Mutating an antibody against a Thermoprotei transcription elongation factor

Target, a transcription elongation factor from Thermoprotei or possibly one domain of it: MGKVFLVGDSLGRRRRGRRIRPRPKRKLPEIFQCPRCGEETVSVSKDKKLGVIKVICSNCGLSYQFEPNPYLHPVDYYSRFIDKFEESATGGLSIESKKVST

Starting antibody Fv, numbered sequentially along each chain: VH: EVKLQESGGGLVQPGGSMKLSCVASGFDISDALLSWVRQSPEKGLEWVAEIKNEDLNYATHYAESVKGKFIISRDDSKSRLYLQMNSLRAEDTGIYYCVLREGNIPMQDYWGQGTSVTVSS VL: DIQLTQSPAFMAASPGEKVTITCSVSSSSSSSSVHWYQQKSETSPKPWIYGTSNLVSGVPVRFSGSGSGTSYSLTISSMEAEDAATYYCQQLRRNYTTFGGGTKLEIK

The predicted pose of the binder on its target:
């Protein structure tokens, strides 16, 4: 049964017959909608050099950085990313106007 | 003040080559996405190519009409964007704009004044 | 691939008239948005509306944008002479960009 390619990973090494401890299976990265360009291309990652969390749209380049917090999930950082974007974009709309849901 | 200035355009024969340059002043381009957009009377605005920033591994993307002919590149230390154009044809004629999209301000694309490229015998 | 069709290609409006320019996308993505540019004669395009409905700083509030899916519009609530220009819609899709054909708006 032809196997599945994981995004960004290669699993070819396990076919070499060496004793390789299985790595935890990576889930597909969570991808979010960009508030600027509309494409589902926003990802959350840790920048190893700076030790920060980067949230970046791979399509239009919109990005913000956040302090790491081990209790936060990617969706929490995405929420903060949205808040920063809306705060910066406010020119004639209140920040809460698009957030209101019934 | 943010300013983009293109150069290197002019007249070139079909099959020829030309290299466009764009210099940015008044800011650091390293976090920006950079692109070339051309304009002609017949086609209007036409996206040509884009090069991403360091966070996005400087990935490049091209319109199908120029794939294999044009090469976009950037030199952030010199605040420059380039477009190498090869195998030029009449349909490549137009005004070429350098375009910068900032990465951390909601929306502010900066456009240069354009440089004219004419491909004619 | 994706085509953006603007309508009308040309129109004229009297001062005070409401103007609506449309941009149709040949196929929808789940959540794409549209950007708008204003270009006056012999100048480069200027960003005007981004993310479908957000005005660029300095754009008069008589402008608005709306739409979703395959249908987007730019509206001027009351035409002024300075609004005469060509307007382009743009969509950024994964790793490529498409512009509409433009709408030339003149003042009567």
């Amino acid at each position: 049964m032809g196997k599945v390619f994981l995004v960004g990973d290669s699993l070819g090494r396990r076919r070499r017959g060496r004793r390789i401890r299985p790595r935890p299976k990576r889930k597909l990265p969570e991808i979010f909608q960009c508030p600027r360009c509309g494409e589902e291309t926003v990802s959350v990652s840790k920048d190893k050099k700076l030790g920060v969390i980067k949230v970046i749209c791979s399509n239009c380049g919109l990005s913000y950085q956040f302090e790491p917090n081990p209790y936060l999930h990617p969706v929490d950082y995405y929420s903060r990313f949205i808040d920063k974007f809306e705060e910066s974009a406010t020119g004639g709309l209140s920040i809460e106007s698009k957030k209101v849901s019934t | 003040e943010v300013k983009l200035q293109e150069s290197g355009g002019g007249l070139v024969q079909p099959g020829g080559s030309m290299k466009l340059s764009c210099v940015a002043s008044g800011f650091d381009i390293s976090d920006a996405l950079l692109s070339w957009v051309r304009q002609s009377p017949e086609k209007g605005l036409e996206w040509v190519a884009e090069i991403k920033n360091e966070d996005l591994n400087y990935a490049t993307h091209y319109a199908e009409s120029v794939k294999g002919k044009f090469i976009i590149s950037r030199d952030d230390s010199k605040s420059r964007l380039y477009l190498q154009m090869n195998s030029l044809r009449a349909e490549d004629t137009g005004i070429y704009y350098c375009v910068l999209r900032e990465g951390n301000i909601p929306m502010q694309d900066y456009w240069g004044q354009g440089t004219s490229v004419t491909v004619s015998s | 691939d994706i085509q953006l069709t603007q309508s009308p290609a040309f129109m004229a409006a009297s001062p005070g008239e409401k103007v609506t320019i449309t941009c149709s996308v040949s196929s929808s993505s789940s959540s794409s948005s549209v950007h708008w540019y204003q270009q006056k004669s012999e100048t480069s395009p200027k960003p005007w509306i981004y993310g479908t409905s957000n005005l660029v700083s300095g754009v008069p509030v008589r402008f608005s944008g709306s739409g979703s899916g395959t249908s987007y519009s730019l509206t001027i609530s009351s035409m002024e002479a300075e609004d005469a220009a060509t307007y382009y819609c743009q969509q950024l899709r994964r790793n490529y960009t498409t512009f509409g054909g433009g709408t030339k708006l003149e003042i009567k």

Every structure and binding outcome here is a prediction from a computed model of the interface, and none is measured.

1. What does E to Q at heavy position 54 do? It is predicted to be tolerated, and the starting design remains the incumbent. This CDR-H2 glutamate forms a salt bridge with target K49, while neutral glutamine finds no lasting partner, so the bridge seems to contribute little.

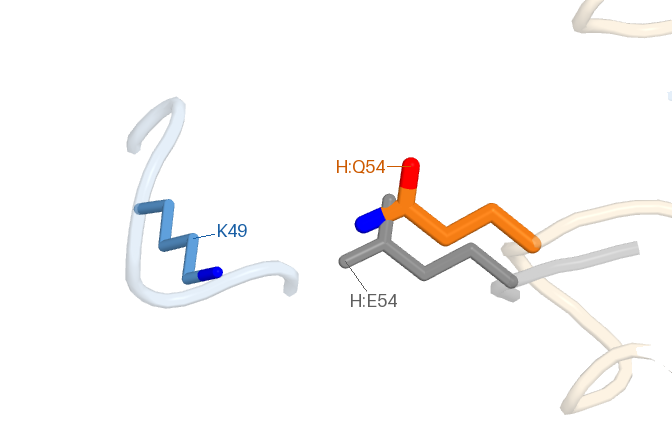
E to Q at heavy position 54 beside target K49, with the old side chain gray, the new one orange and target residues blue. Here and below, any dashes link polar atoms that lie close in one sampled model; a bond that most other predictions lack is treated as absent in the text.

2. How does S to N at light position 33 fare? The variant is predicted to bind more tightly and becomes the incumbent. In CDR-L1, serine hydrogen-bonds to the backbone of target C37. Asparagine bonds to the backbone of target P35, R36 and C37 and rests against the latter two. Its longer reach probably suits this loop, although heavy P106 loses contact with target F85.

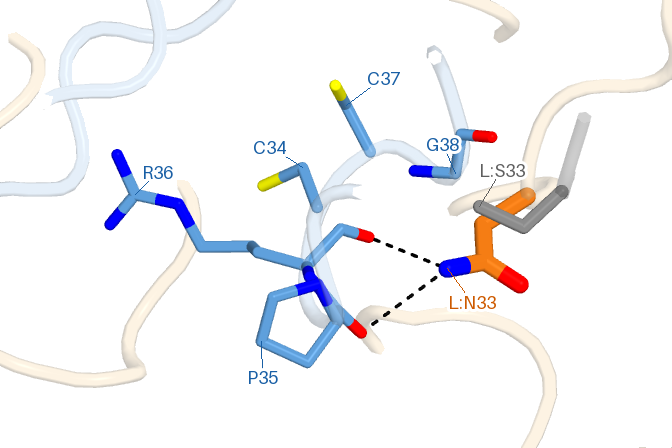
S to N at light position 33, with target C34 through G38.

3. What follows from E to N at heavy position 102? The modelled interaction gets stronger, and the mutation is kept. Either residue at this CDR-H3 position bonds to target R36 through its own backbone, so the direct contact does not explain the gain. The benefit may be indirect: heavy N104 now engages target Y64 and heavy D55 meets target I56, while heavy P106 and light Y50 leave target A89.

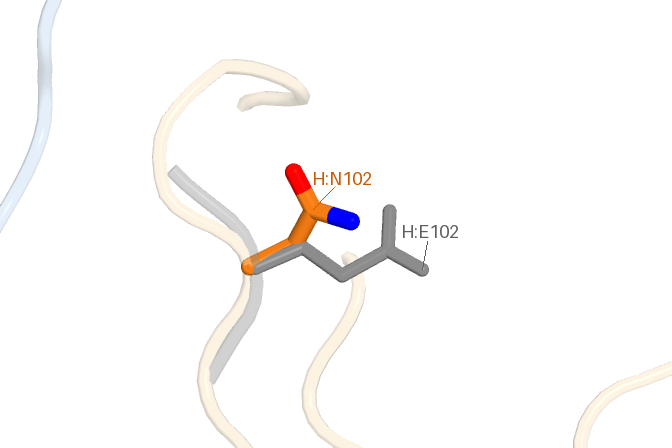
E to N at heavy position 102, with the old binder laid onto the new pose.

4. What about L to R at light position 92? Binding is predicted to be much weaker, so the incumbent stays. This CDR-L3 leucine lies against target N59 and C60, its backbone bonding to N59. With arginine, the complex cannot be modelled reliably. A long, charged side chain probably fits poorly where a nonpolar one covers the cysteine.

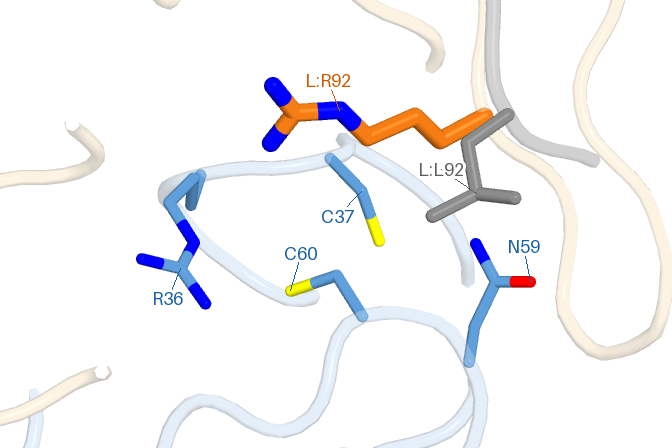
L to R at light position 92, overlaid on the earlier pose with target R36, C37, N59 and C60.

5. What is the effect of N to G at light position 95? The modelled interaction gets weaker, and asparagine is retained. The backbone hydrogen bond from this CDR-L3 position to target N59 disappears, as does the hold of heavy N104 on target Y64. Asparagine may help shape the loop so that its backbone meets the target.

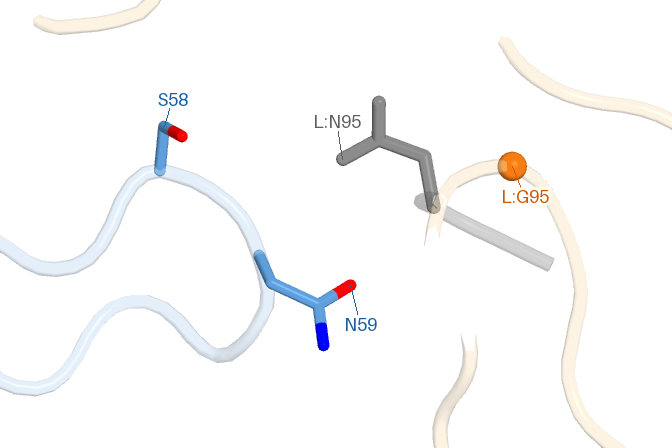
N to G at light position 95, with target S58 and N59.

6. What happens with N to S at light position 33? This reversion is predicted to be severely damaging and is dropped. Asparagine bonds along the backbone of target P35 to C37, whereas serine leaves the binding geometry uncertain. The starting design accommodates serine, so this position may matter more once heavy N102 is present.

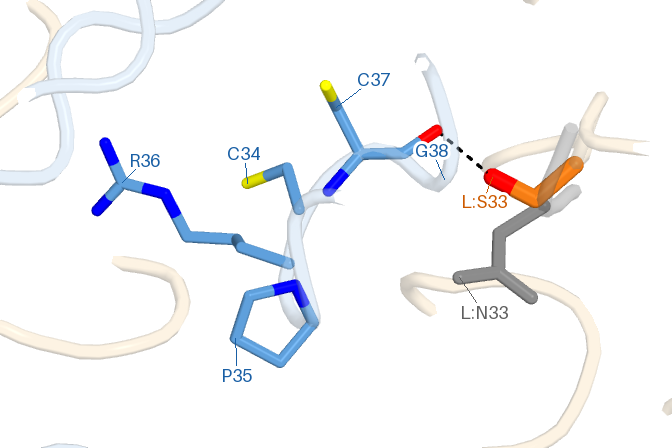
N to S at light position 33, with target C34 through G38.

7. How does G to R at light position 51 turn out? The variant is predicted to bind far more weakly, and the incumbent stands. The CDR-L2 glycine only grazes target R36, and arginine yields no dependable model of the complex. Crowding, or repulsion between the arginines, is a plausible cause.

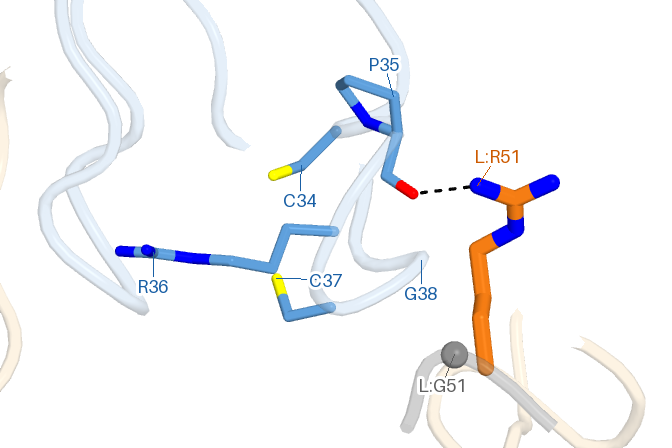
G to R at light position 51, with target C34 through G38.

8. What comes of N to M at heavy position 104 with N to R at light position 95? The pair is predicted to be damaging and is discarded. Heavy N104 lies against target Y64 and bonds to it through its backbone, but methionine merely brushes target S63 and Y64. Light R95 loses the backbone bond to target N59. Either loss could be responsible.

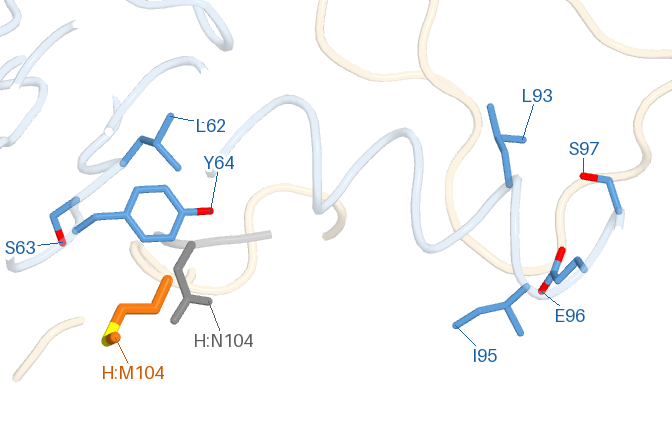
N to M at heavy position 104, with nearby target residues including L62, S63 and Y64.

9. What does N to L at light position 95 bring? The modelled interaction gets much weaker, so the incumbent is unchanged. As with glycine, the bond to target N59 goes, and heavy N104 lets go of target Y64. Light R94 picks up a backbone bond to N59, apparently without compensating. Leucine is close to asparagine in size, which suggests that the polar amide matters.

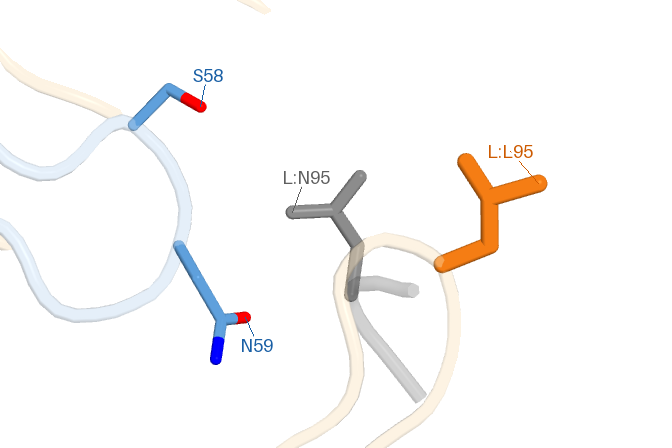
N to L at light position 95, with target S58 and N59.

10. How do D to Y at heavy position 28 and S to N at light position 30 fare together? They are predicted to be tolerated but are not carried forward. These CDR-H1 and CDR-L1 positions make no persistent target contact before or after, which probably explains the indifference. Elsewhere, light Y50 regains target A89 and heavy D55 loses target I56.

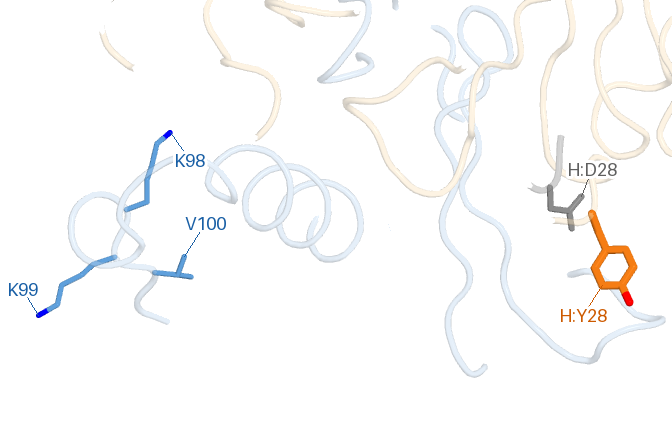
D to Y at heavy position 28, with target K98, K99 and V100.

11. What results from L to V at heavy position 56? The mutation is predicted to be highly damaging, and leucine stays. In CDR-H2, leucine nestles against target I56 and S58, while the valine variant cannot be placed with confidence. Valine is also nonpolar, but may be too short or awkwardly branched to cover this patch.

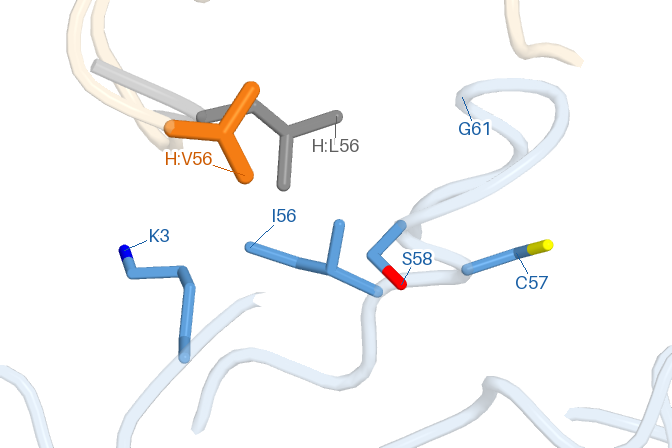
L to V at heavy position 56, overlaid on the earlier pose with target I56, C57, S58 and G61.

12. And L to S at heavy position 56? This variant is also predicted to bind far more weakly and is set aside. Its position on the target is again uncertain. Serine and valine differ in polarity but are both shorter than leucine, so reach toward target I56 and S58 is the likely requirement.

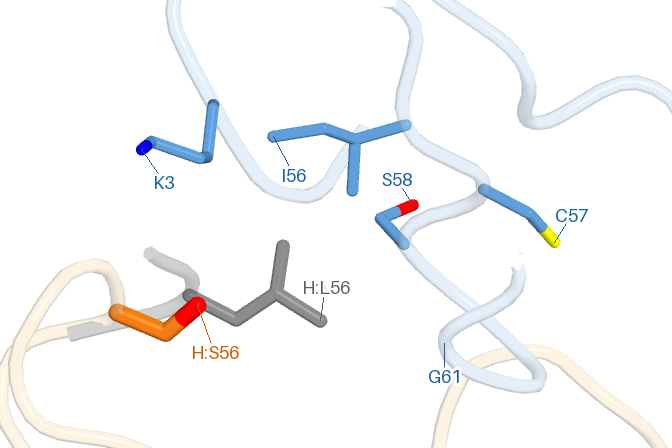
L to S at heavy position 56, overlaid on the earlier pose with target I56, C57, S58 and G61.

13. What do D to V at heavy position 28 and N to W at light position 33 do? Predicted binding is about the same, and the incumbent holds. Heavy position 28 still has no stable partner. Tryptophan gives up asparagine's hydrogen bonds and spreads across target P35 to G38, while heavy P106 loses its bond to target R36. Broad surface contact may offset the lost bonds in a way that little serine cannot.

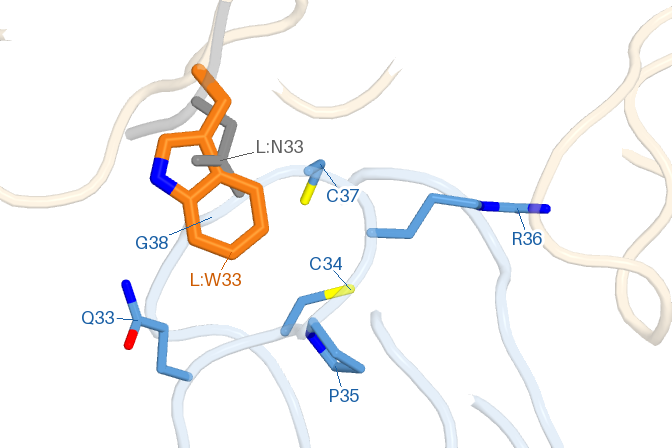
N to W at light position 33, with target Q33 through G38.

14. What is the result of L to M at light position 92? It is predicted to be advantageous, giving a new incumbent. Methionine keeps the backbone bond to target N59, and its side chain lies against target C37 and C60, where leucine meets N59 and C60. Flexible and uncharged, it probably fits the cysteines better than leucine or arginine. Heavy D55 loses contact with target I56.

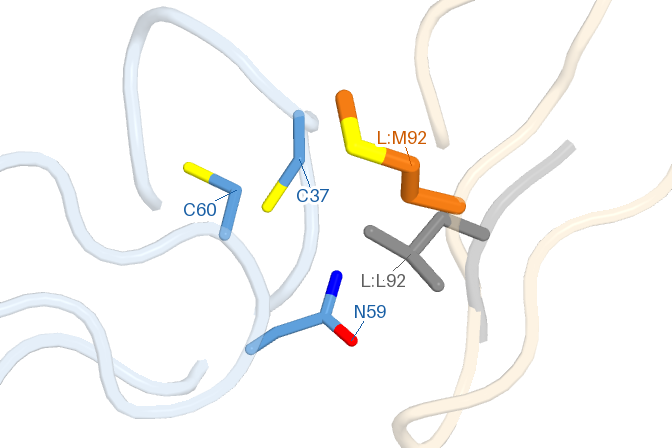
L to M at light position 92, with target C37, N59 and C60.

15. What happens with G to V at heavy position 103 plus N to Y at light position 54? The modelled interaction gets stronger, and both mutations are kept. In CDR-H3, valine preserves glycine's backbone bond with target S63 and adds contact with target G61 and S63. In CDR-L2, tyrosine replaces an unengaged asparagine, leaning on the target helix at F85 and A89 and hydrogen-bonding to E86. Heavy D55 also regains target I56 and no longer sits near the like charge of target D47. Either mutation, or both, could supply the gain.

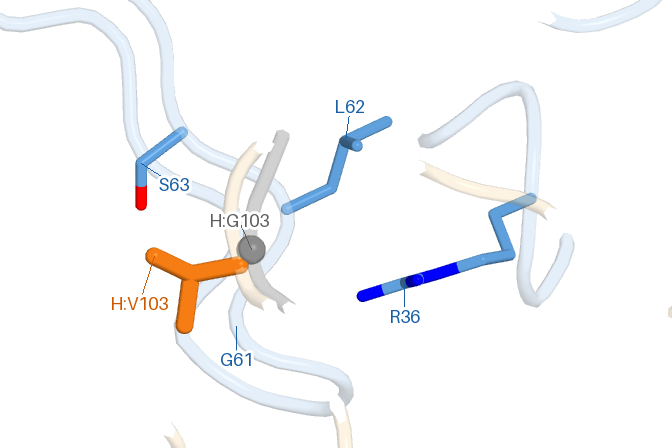
G to V at heavy position 103, with target R36, G61, L62 and S63.

16. What does S to N at light position 31 change? It is predicted to be tolerated, leaving the incumbent in place. This CDR-L1 serine skims target Q33 and G38, whereas asparagine bonds to Q33 through its backbone. The binder also shifts on the target, and the new bond brings no clear net benefit.

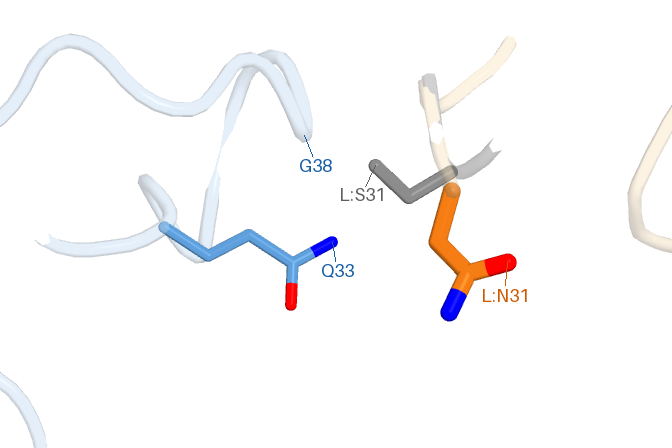
S to N at light position 31, with target Q33 and G38.

The best design overall comes from trial 15 and carries heavy N102 and V103 with light N33, Y54 and M92. Its interface is modelled with confidence, and it is predicted to bind far more tightly than the starting design.

Final sequence: VH: EVKLQESGGGLVQPGGSMKLSCVASGFDISDALLSWVRQSPEKGLEWVAEIKNEDLNYATHYAESVKGKFIISRDDSKSRLYLQMNSLRAEDTGIYYCVLRNVNIPMQDYWGQGTSVTVSS VL: DIQLTQSPAFMAASPGEKVTITCSVSSSSSSSNVHWYQQKSETSPKPWIYGTSYLVSGVPVRFSGSGSGTSYSLTISSMEAEDAATYYCQQMRRNYTTFGGGTKLEIK

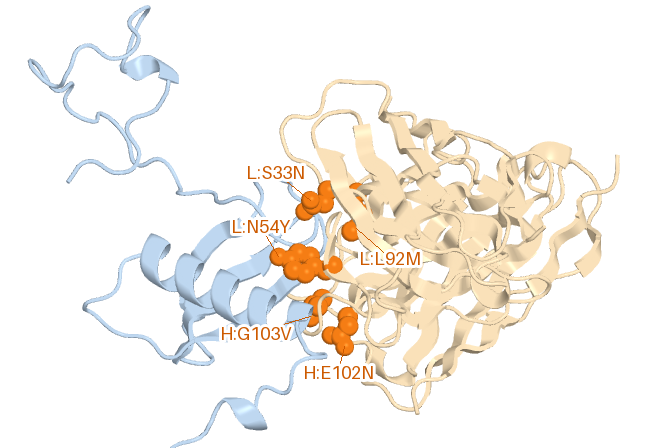
The final complex, with the target pale blue, the binder pale orange and side chains that differ from the start as orange spheres.

What does this target want from a binder? The predictions favor a close fit to its cysteine-bearing loops, around C37 and C60. That means asparagine at light 33 for backbone hydrogen bonds (tryptophan appears tolerable), flexible, nonpolar methionine at light 92, and asparagine at light 95 facing target N59. Heavy 56 needs leucine's reach toward target I56 and S58. In CDR-H3 they favor N102, whose backbone meets target R36, and keeping N104 beside target Y64. Heavy V103 on the target strand and light Y54 on the helix are favored as a pair.

The predictions argue against arginine at light 51 or 92, shorter side chains at heavy 56, serine at light 33, and glycine or leucine at light 95. The mutations tried at heavy 28 and 54 and light 30 and 31 are expected to matter little.